# Stepwise changes to a minibinder against a HIT family protein

Target, a HIT family protein: MNCPFCTLPKERIVLSNSFGLVIRDGYPISPGHTLVIPHRHIGSFFELEPDERDSLFLLLEESKRGLDKEFQPDGYNIGINDGPSAGQTVPHLHIHLIPRYKYDQEDPRDGVRWIIPEKAKYWTS

Starting binder: SEAEKKEAEELIKEFLKKLEEGSPEDAIEDVVKKLREKGSSTYVIHRVYPFVSKKLSDFSEKDLREFLKPLKKAMKENRERLKEEGFPPFN

The two are predicted to dock like this:
């Protein structure tokens, strides 16, 4: 199996628990960009068992607290590219935790909508 | 790494000293120059930007946007450097 998330070096791992682990993204879009990843090789968020899902959310919360302390961000975007049509390039689930900072975008409104840029804006000013 | 943490801390101290001696523009220009001269890593740049942004947060939105432009440019240059190095998409 050639999955990069199944073979992560231990030194890359920021946090881990029974069902998952946390790393910093190697090509971060913002300071502190973080990935929360299940140990099991599954591609979709909807394939998670309930205890796996709960475990990943605990890691997400713990990661956020650590990022708050280290970077003091002004907000977060949290997202999943679930499936190739949503842009998933590695078929192993990874939850993006992306810290945001004041004025890191000209207009940050409704950030998630910008995954389809031509349809994102619904306001006129 | 411990070396990167020390580098970031030193750059932050130098930024603060320059800010006390001059203007936000001068302090930011100085830290950006140092980041480039040292070839600072992604980690170092990503420690410096949030600190500067927070330190200057009492300025108006317009002023802060202007002050941060050179540092945002340095982050963009760093991202282009990472693309040239061929970083894996899962990172």
């Amino acid at each position: 199996m050639n999955c990069p998330f199944c073979t992560l070096p231990k030194e890359r791992i920021v946090l881990s628990n029974s069902f998952g682990l946390v790393i910093r993204d190697g090509y971060p879009i913002s300071p502190g960009h973080t990935l929360v990843i299940p140990h099991r090789h599954i591609g979709s968020f909807f394939e998670l068992e309930p205890d796996e899902r709960d475990s990943l959310f605990l890691l997400l919360e713990e990661s956020k607290r650590g990022l708050d302390k280290e970077f003091q961000p002004d907000g977060y975007n949290i997202g999943i590219n679930d499936g190739p049509s949503a842009g998933q390039t590695v078929p192993h689930l990874h939850i993006h935790l992306i810290p945001r900072y004041k004025y890191d975008q000209e207009d940050p409104r409704d950030g998630v909508r910008w995954i389809i840029p031509e349809k994102a804006k619904y306001w006129t000013s | 790494s411990e070396a990167e943490k020390k580098e970031a801390e030193e750059l932050i101290k130098e930024f603060l000293k320059k800010l006390e001696e001059g203007s936000p523009e001068d302090a930011i220009e100085d830290v950006v120059k140092k980041l480039r001269e040292k070839g600072s890593s992604t980690y170092v740049i990503h420690r410096v930007y949030p600190f500067v942004s927070k330190k200057l947060s009492d300025f108006s939105e317009k002023d802060l946007r202007e002050f941060l432009k050179p540092l945002k440019k340095a982050m963009k240059e760093n991202r282009e450097r990472l693309k040239e190095e061929g970083f894996p998409p899962f990172n």

All structures and shifts in binding described here were computed, not measured.

## Step 1: P50E+N91Y

P50E+N91Y lowered predicted affinity, so the starting binder remained the working design. Binder P50, in helix 3, had rested against target P31 and Y101, while the terminal N91 had only grazed target D25 and L35. The variant could not be placed reliably. A charge in the largely nonpolar patch around P50 may have been costly, but the two changes were not separated.

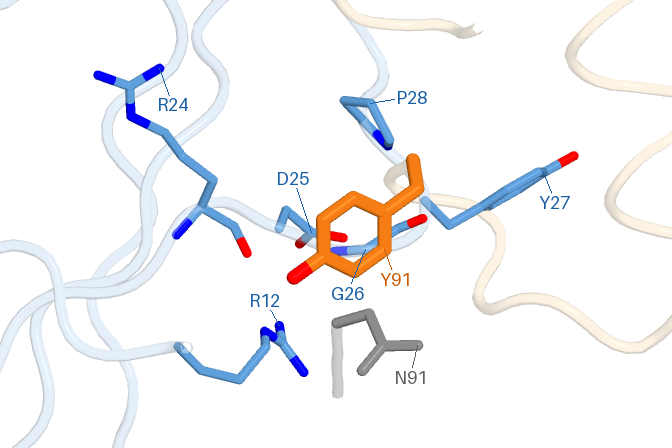
N91Y overlaid on the earlier pose, with the old side chain gray, the new one orange, and target R12, R24 and D25 to P28 blue. In every panel, a dashed line is a polar contact in that particular model; the description keeps to bonds found in a majority of the models.

## Step 2: S53G+R79M

The predicted effect of S53G+R79M was negative, and the pair was dropped. Binder S53 in helix 3 had brushed target K102, and R79 in helix 4 had lain against target Y27. No dependable binding arrangement emerged. Glycine could have loosened the helix, or methionine could have been a poor substitute for arginine beside the aromatic ring.

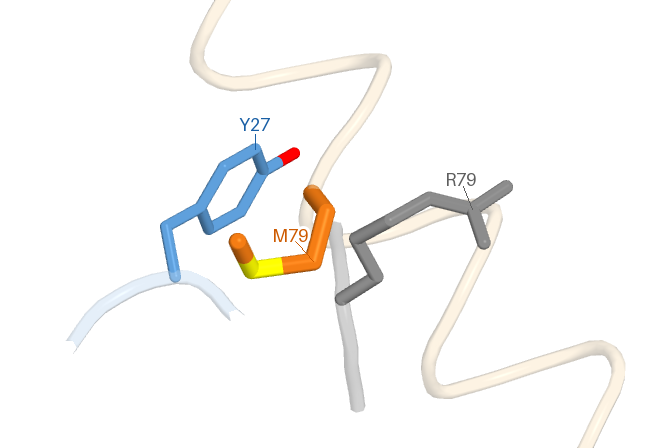
R79M overlaid on the earlier pose, beside target Y27.

## Step 3: L64W

L64W made a poorer predicted binder and was not kept. The leucine, in binder helix 4, had packed against target Y103. The much larger indole may not have fitted there, although the modelled complex was too uncertain to show this.

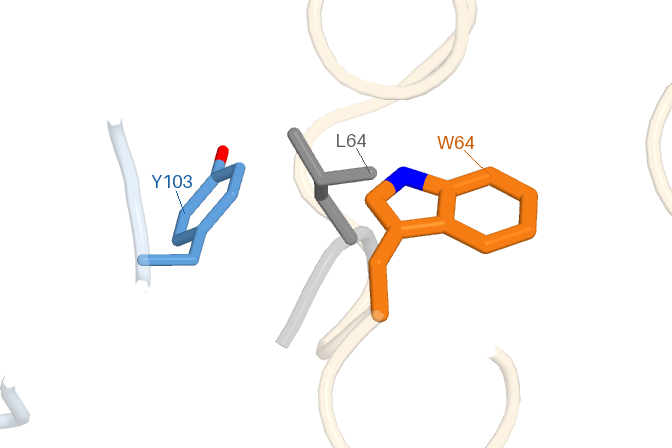
L64W with target Y103.

## Step 4: R65K

R65K left predicted affinity about the same, and the working design kept arginine. From helix 4, binder R65 had packed against target Y103 and E106, hydrogen-bonded to the backbone of Q105 and E106, and formed a salt bridge with E106. Lysine retained only the salt bridge. Elsewhere, binder Y43 met target E70, and the binder N91 backbone bonded to target T89. Either the positive charge was enough, or these gains offset the losses.

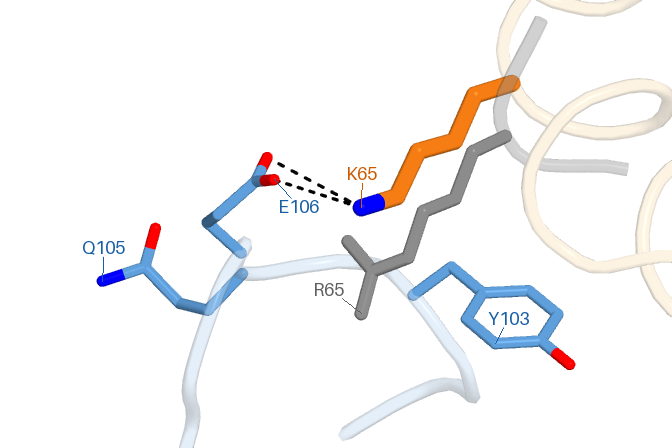
R65K with target Y103, Q105 and E106.

## Step 5: R65K+L82F

R65K+L82F was expected to reduce affinity and was set aside. Binder L82 in helix 4 had rested on target Y27; neither new side chain could be located with confidence. Since R65K alone had been roughly neutral, suspicion fell on the bulkier, more rigid phenylalanine, alone or in combination with lysine.

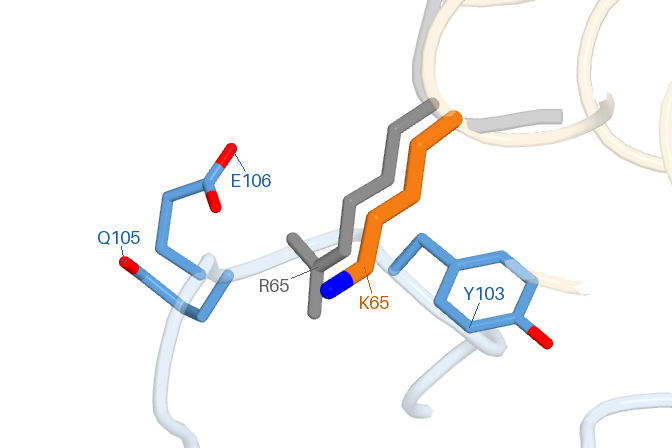
R65K in the paired variant, with target Y103, Q105 and E106.

## Step 6: L64H+N91S

Predicted affinity was higher with L64H+N91S, which became the working design. Binder H64 preserved the packing against target Y103, suggesting room for a ring smaller than tryptophan's. In the binder's tail, the S91 backbone hydrogen-bonded to target H94, and F87 settled against target Y27. The improvement came although binder R65 lost its salt bridge and hydrogen bond to target E106, and binder K72 its bond to the target Y103 backbone. Neither change could be credited alone.

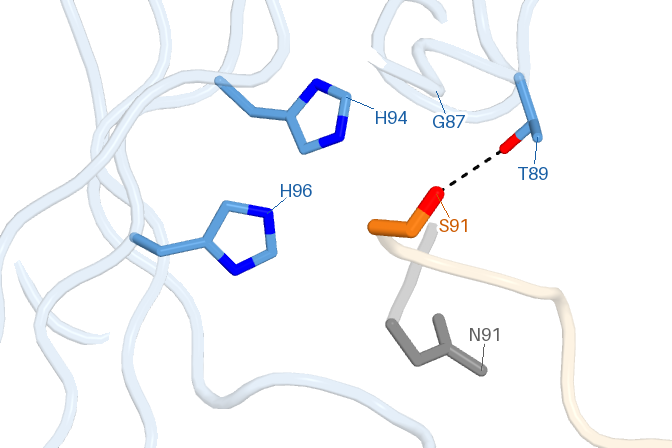
N91S with the old binder overlaid on the new pose, near target G87, T89, H94 and H96.

## Step 7: P88I

P88I had a positive predicted effect and was carried forward. Like the proline before it, the isoleucine scarcely reached target Y27, but its neighbors in the tail shifted. Binder P89 packed against target Y27 as F87 lost its contacts there, binder F90 met target P4, and the S91 backbone bonded to target N81. Removing proline's backbone constraint may have let the loop settle more favorably.

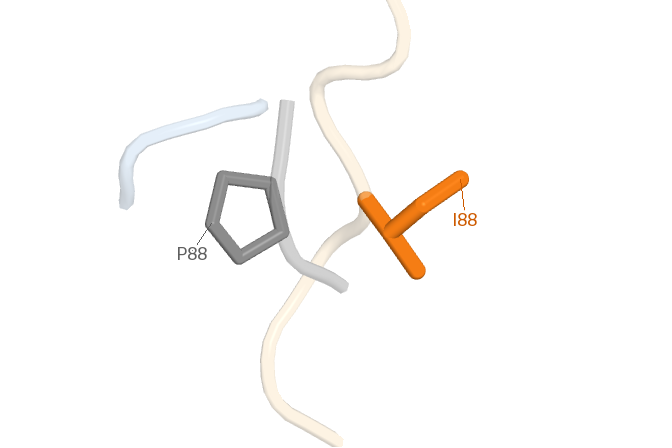
P88I with the old binder overlaid on the new pose and no target residue near enough to draw.

## Step 8: S57W

With S57W, predicted affinity was lower, so serine stayed. This binder loop residue had only skimmed target K102, whereas tryptophan packed against and hydrogen-bonded to target Y103. Binder Y43 and K54 also gained contacts with target F71 and Q72, respectively. However, binder E61 lost its packing against target Y103, as did R65 against target E106. The large ring may have displaced interactions worth more than those it added.

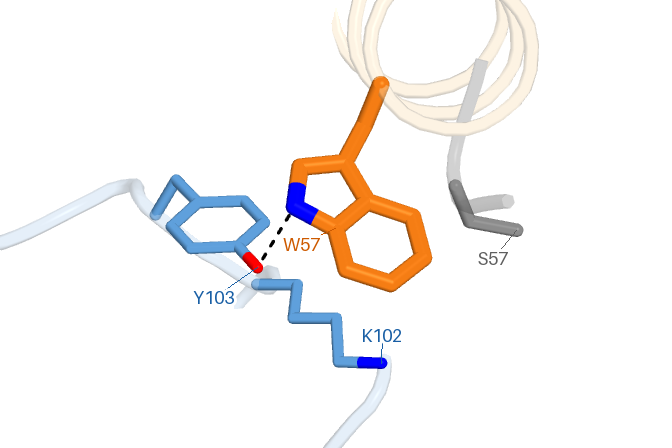
S57W with target K102 and Y103.

## Step 9: P50F+R65H

P50F+R65H gave a much poorer predicted binder and was discarded. Binder P50 had sat against target P31, F71 and Y101, and R65 had bonded to the backbone of target Y103 and Q105. The variant had no trustworthy placement. Phenylalanine may have crowded the first site, while the shorter, mostly neutral histidine may have served the second poorly.

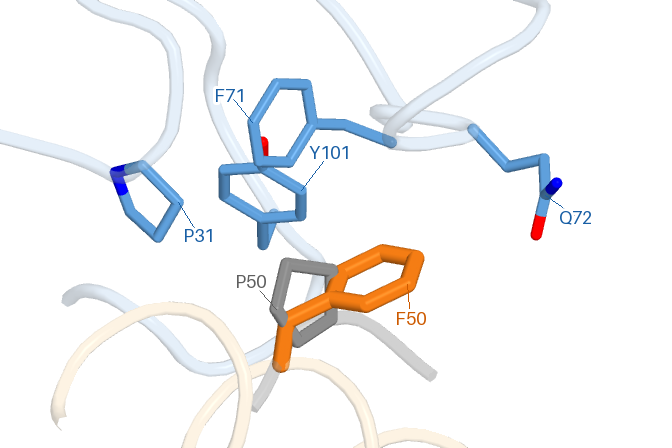
P50F with target P31, F71, Q72 and Y101.

## Step 10: R79E

R79E was expected to reduce affinity sharply and was not adopted. Binder R79 had both packed against and hydrogen-bonded to target Y27, which glutamate hardly reached. Binder R65 also lost its packing against target E106. A shorter, negative side chain was probably ill suited to the electron-rich tyrosine ring.

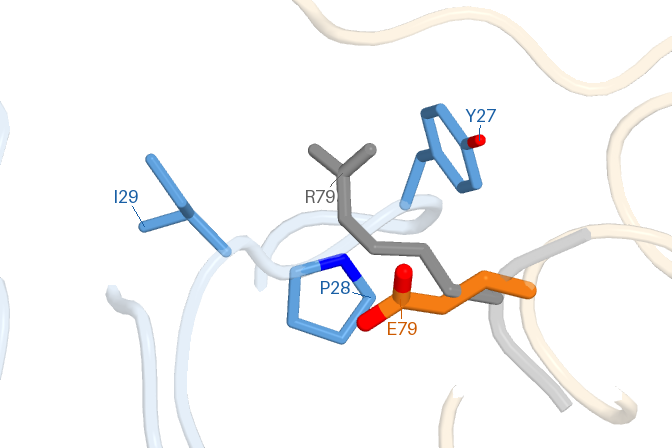
R79E with target Y27, P28 and I29.

## Step 11: E61I

Predicted affinity was far lower with E61I, and the working design stood. Binder E61, in helix 4, had lain against target Y103. A beta-branched, nonpolar replacement may have disturbed the helix or that packing, but without a reliable model the contacts did not explain so large a drop.

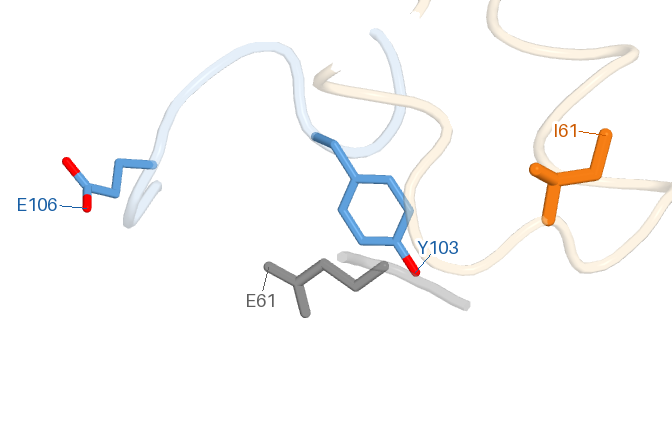
E61I overlaid on the earlier pose, with target Y103 and E106.

## Step 12: R79Y+I88L

R79Y+I88L had a negative predicted effect and was dropped. Binder Y79 still packed against target Y27 but lacked arginine's hydrogen bond, while the L88 backbone gained a bond to the same tyrosine. The tail contacts of binder P89, F90 and S91 acquired in step 7 disappeared. Either the lost arginine or the rearranged tail could have been responsible.

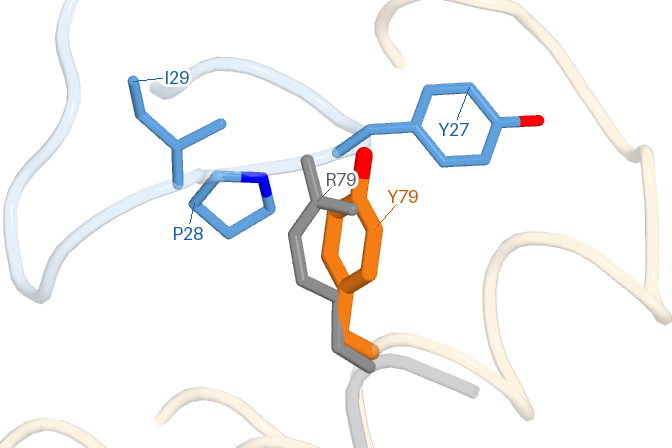
R79Y with target Y27, P28 and I29.

## Step 13: R65E

R65E lowered predicted affinity greatly, so arginine was retained. The new complex was too uncertain to interpret. Unlike binder R65, a glutamate side chain could not donate hydrogen bonds to the backbone of target Y103 and Q105, and it probably repelled target E106. The earlier tolerance of lysine supported a role for charge.

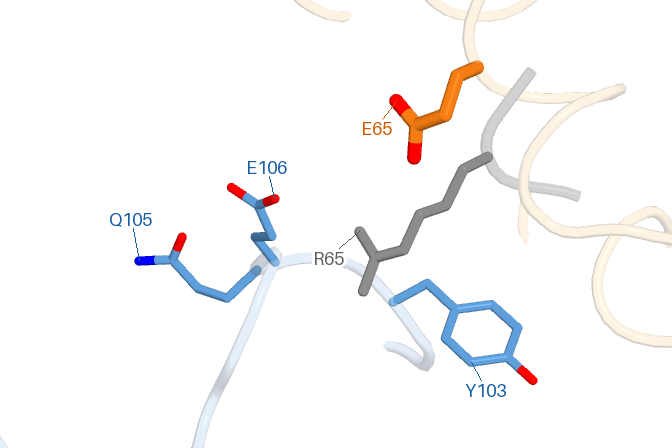
R65E overlaid on the earlier pose, with target Y103, Q105 and E106.

## Step 14: R65D+M75Y

The predicted effect of R65D+M75Y was strongly negative, and neither change was kept. Binder M75 in helix 4 had rested against target P31, and no convincing placement was found for the variant. Aspartate probably shared glutamate's difficulty near target E106, though the larger tyrosine could also have contributed.

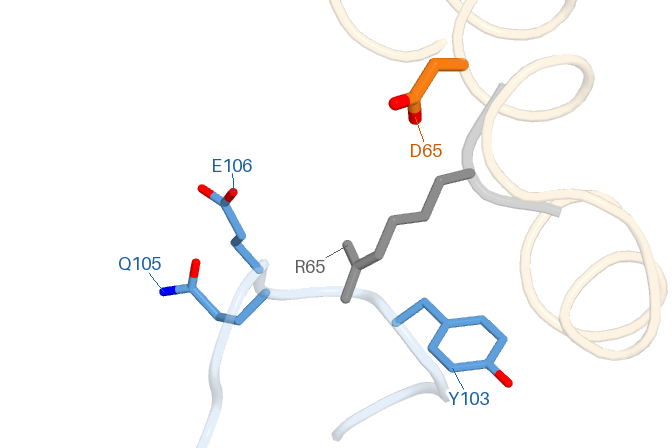
R65D overlaid on the earlier pose, with target Y103, Q105 and E106.

## Step 15: S53N

S53N was expected to enhance affinity and entered the working design. Where binder S53 had only brushed target K102, asparagine hydrogen-bonded to its backbone, plausibly because the amide reached farther. Binder K54 also bonded to the target Q72 backbone. Binder R47 traded packing for a salt bridge with target E70, while approaching the like-charged target R24. Binder Y43 lost its hydrogen bond to target E70, and R65 its packing against target E106.

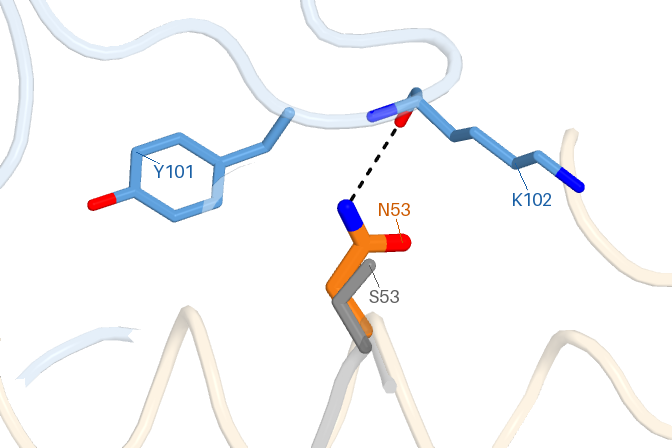
S53N with target Y101 and K102.

## Step 16: P50A

P50A produced a better predicted binder and was kept. Alanine stayed against target F71 and Y101 but gave up P31. Binder T42 now met target P28, Y43 packed against and bonded to target E70, and R47 was no longer close to target R24. Binder K54 lost its bond to the target Q72 backbone, and H64 its packing against target K102. A small, helix-friendly residue may have let helix 3 seat better.

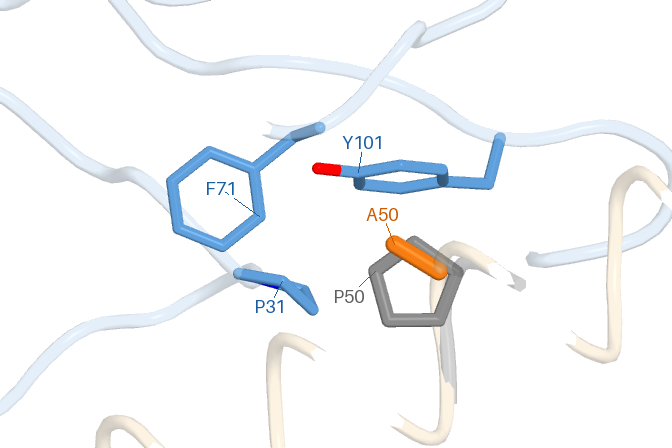
P50A with target P31, F71 and Y101.

## Step 17: F59Y+F87V

F59Y+F87V raised predicted affinity, and both loop changes were adopted. Binder residue 59 had no consistent target contact before or after, and residue 87 still only grazed target G26 and Y27. However, binder P89 gained packing against target D25 and a backbone-to-backbone hydrogen bond with G26. Binder F90 exchanged target L35 for V90, while S91 lost its bonds to target N81 and T89. The benefit appeared indirect and could not be assigned to either change.

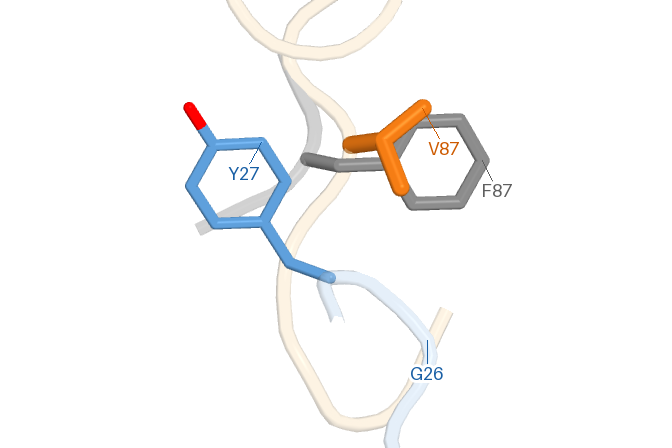
F87V with target G26 and Y27.

## Final design and the target's preferences

The best design carried P50A+S53N+F59Y+L64H+F87V+P88I+N91S. Its predicted affinity was far higher than the starting binder's, and its interface was modelled with confidence.

Final binder: SEAEKKEAEELIKEFLKKLEEGSPEDAIEDVVKKLREKGSSTYVIHRVYAFVNKKLSDYSEKDHREFLKPLKKAMKENRERLKEEGVIPFS

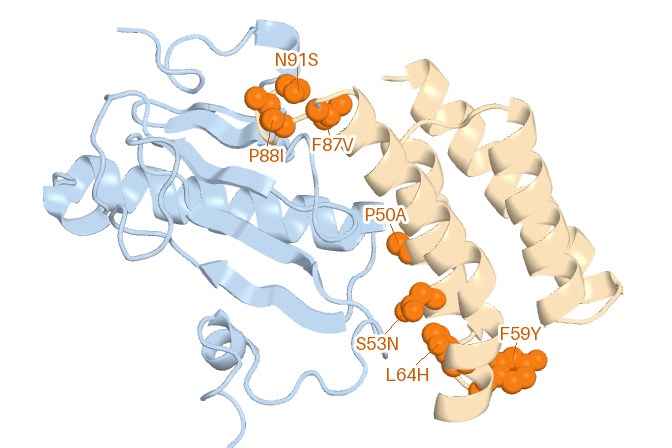
The final complex, with the target pale blue, the binder pale orange, and side chains differing from the start as orange spheres.

In binder helix 3, the predictions favored a small residue at 50 against target F71 and Y101, and an amide at 53 reaching the target K102 backbone. Around them, binder Y43 and R47 engaged target E70, H46 and Y49 covered target P31, and K54 paired with target D74.

In helix 4, they favored glutamate at 61 and a modestly sized side chain at 64 against target Y103, a positive charge at 65 near target E106, and arginine at 79 with leucine at 82 against target Y27. In the tail, they preferred isoleucine to proline at 88, with binder P89 lying along target D25 to Y27 and binder F90 against target P4, F5 and V90.

The predictions argued against acidic residues at binder positions 65 and 79, isoleucine at 61, and tryptophan at 57 or 64. Less certainly, because these came only in pairs, they also disfavored a bulky or acidic residue at 50 and phenylalanine at 82.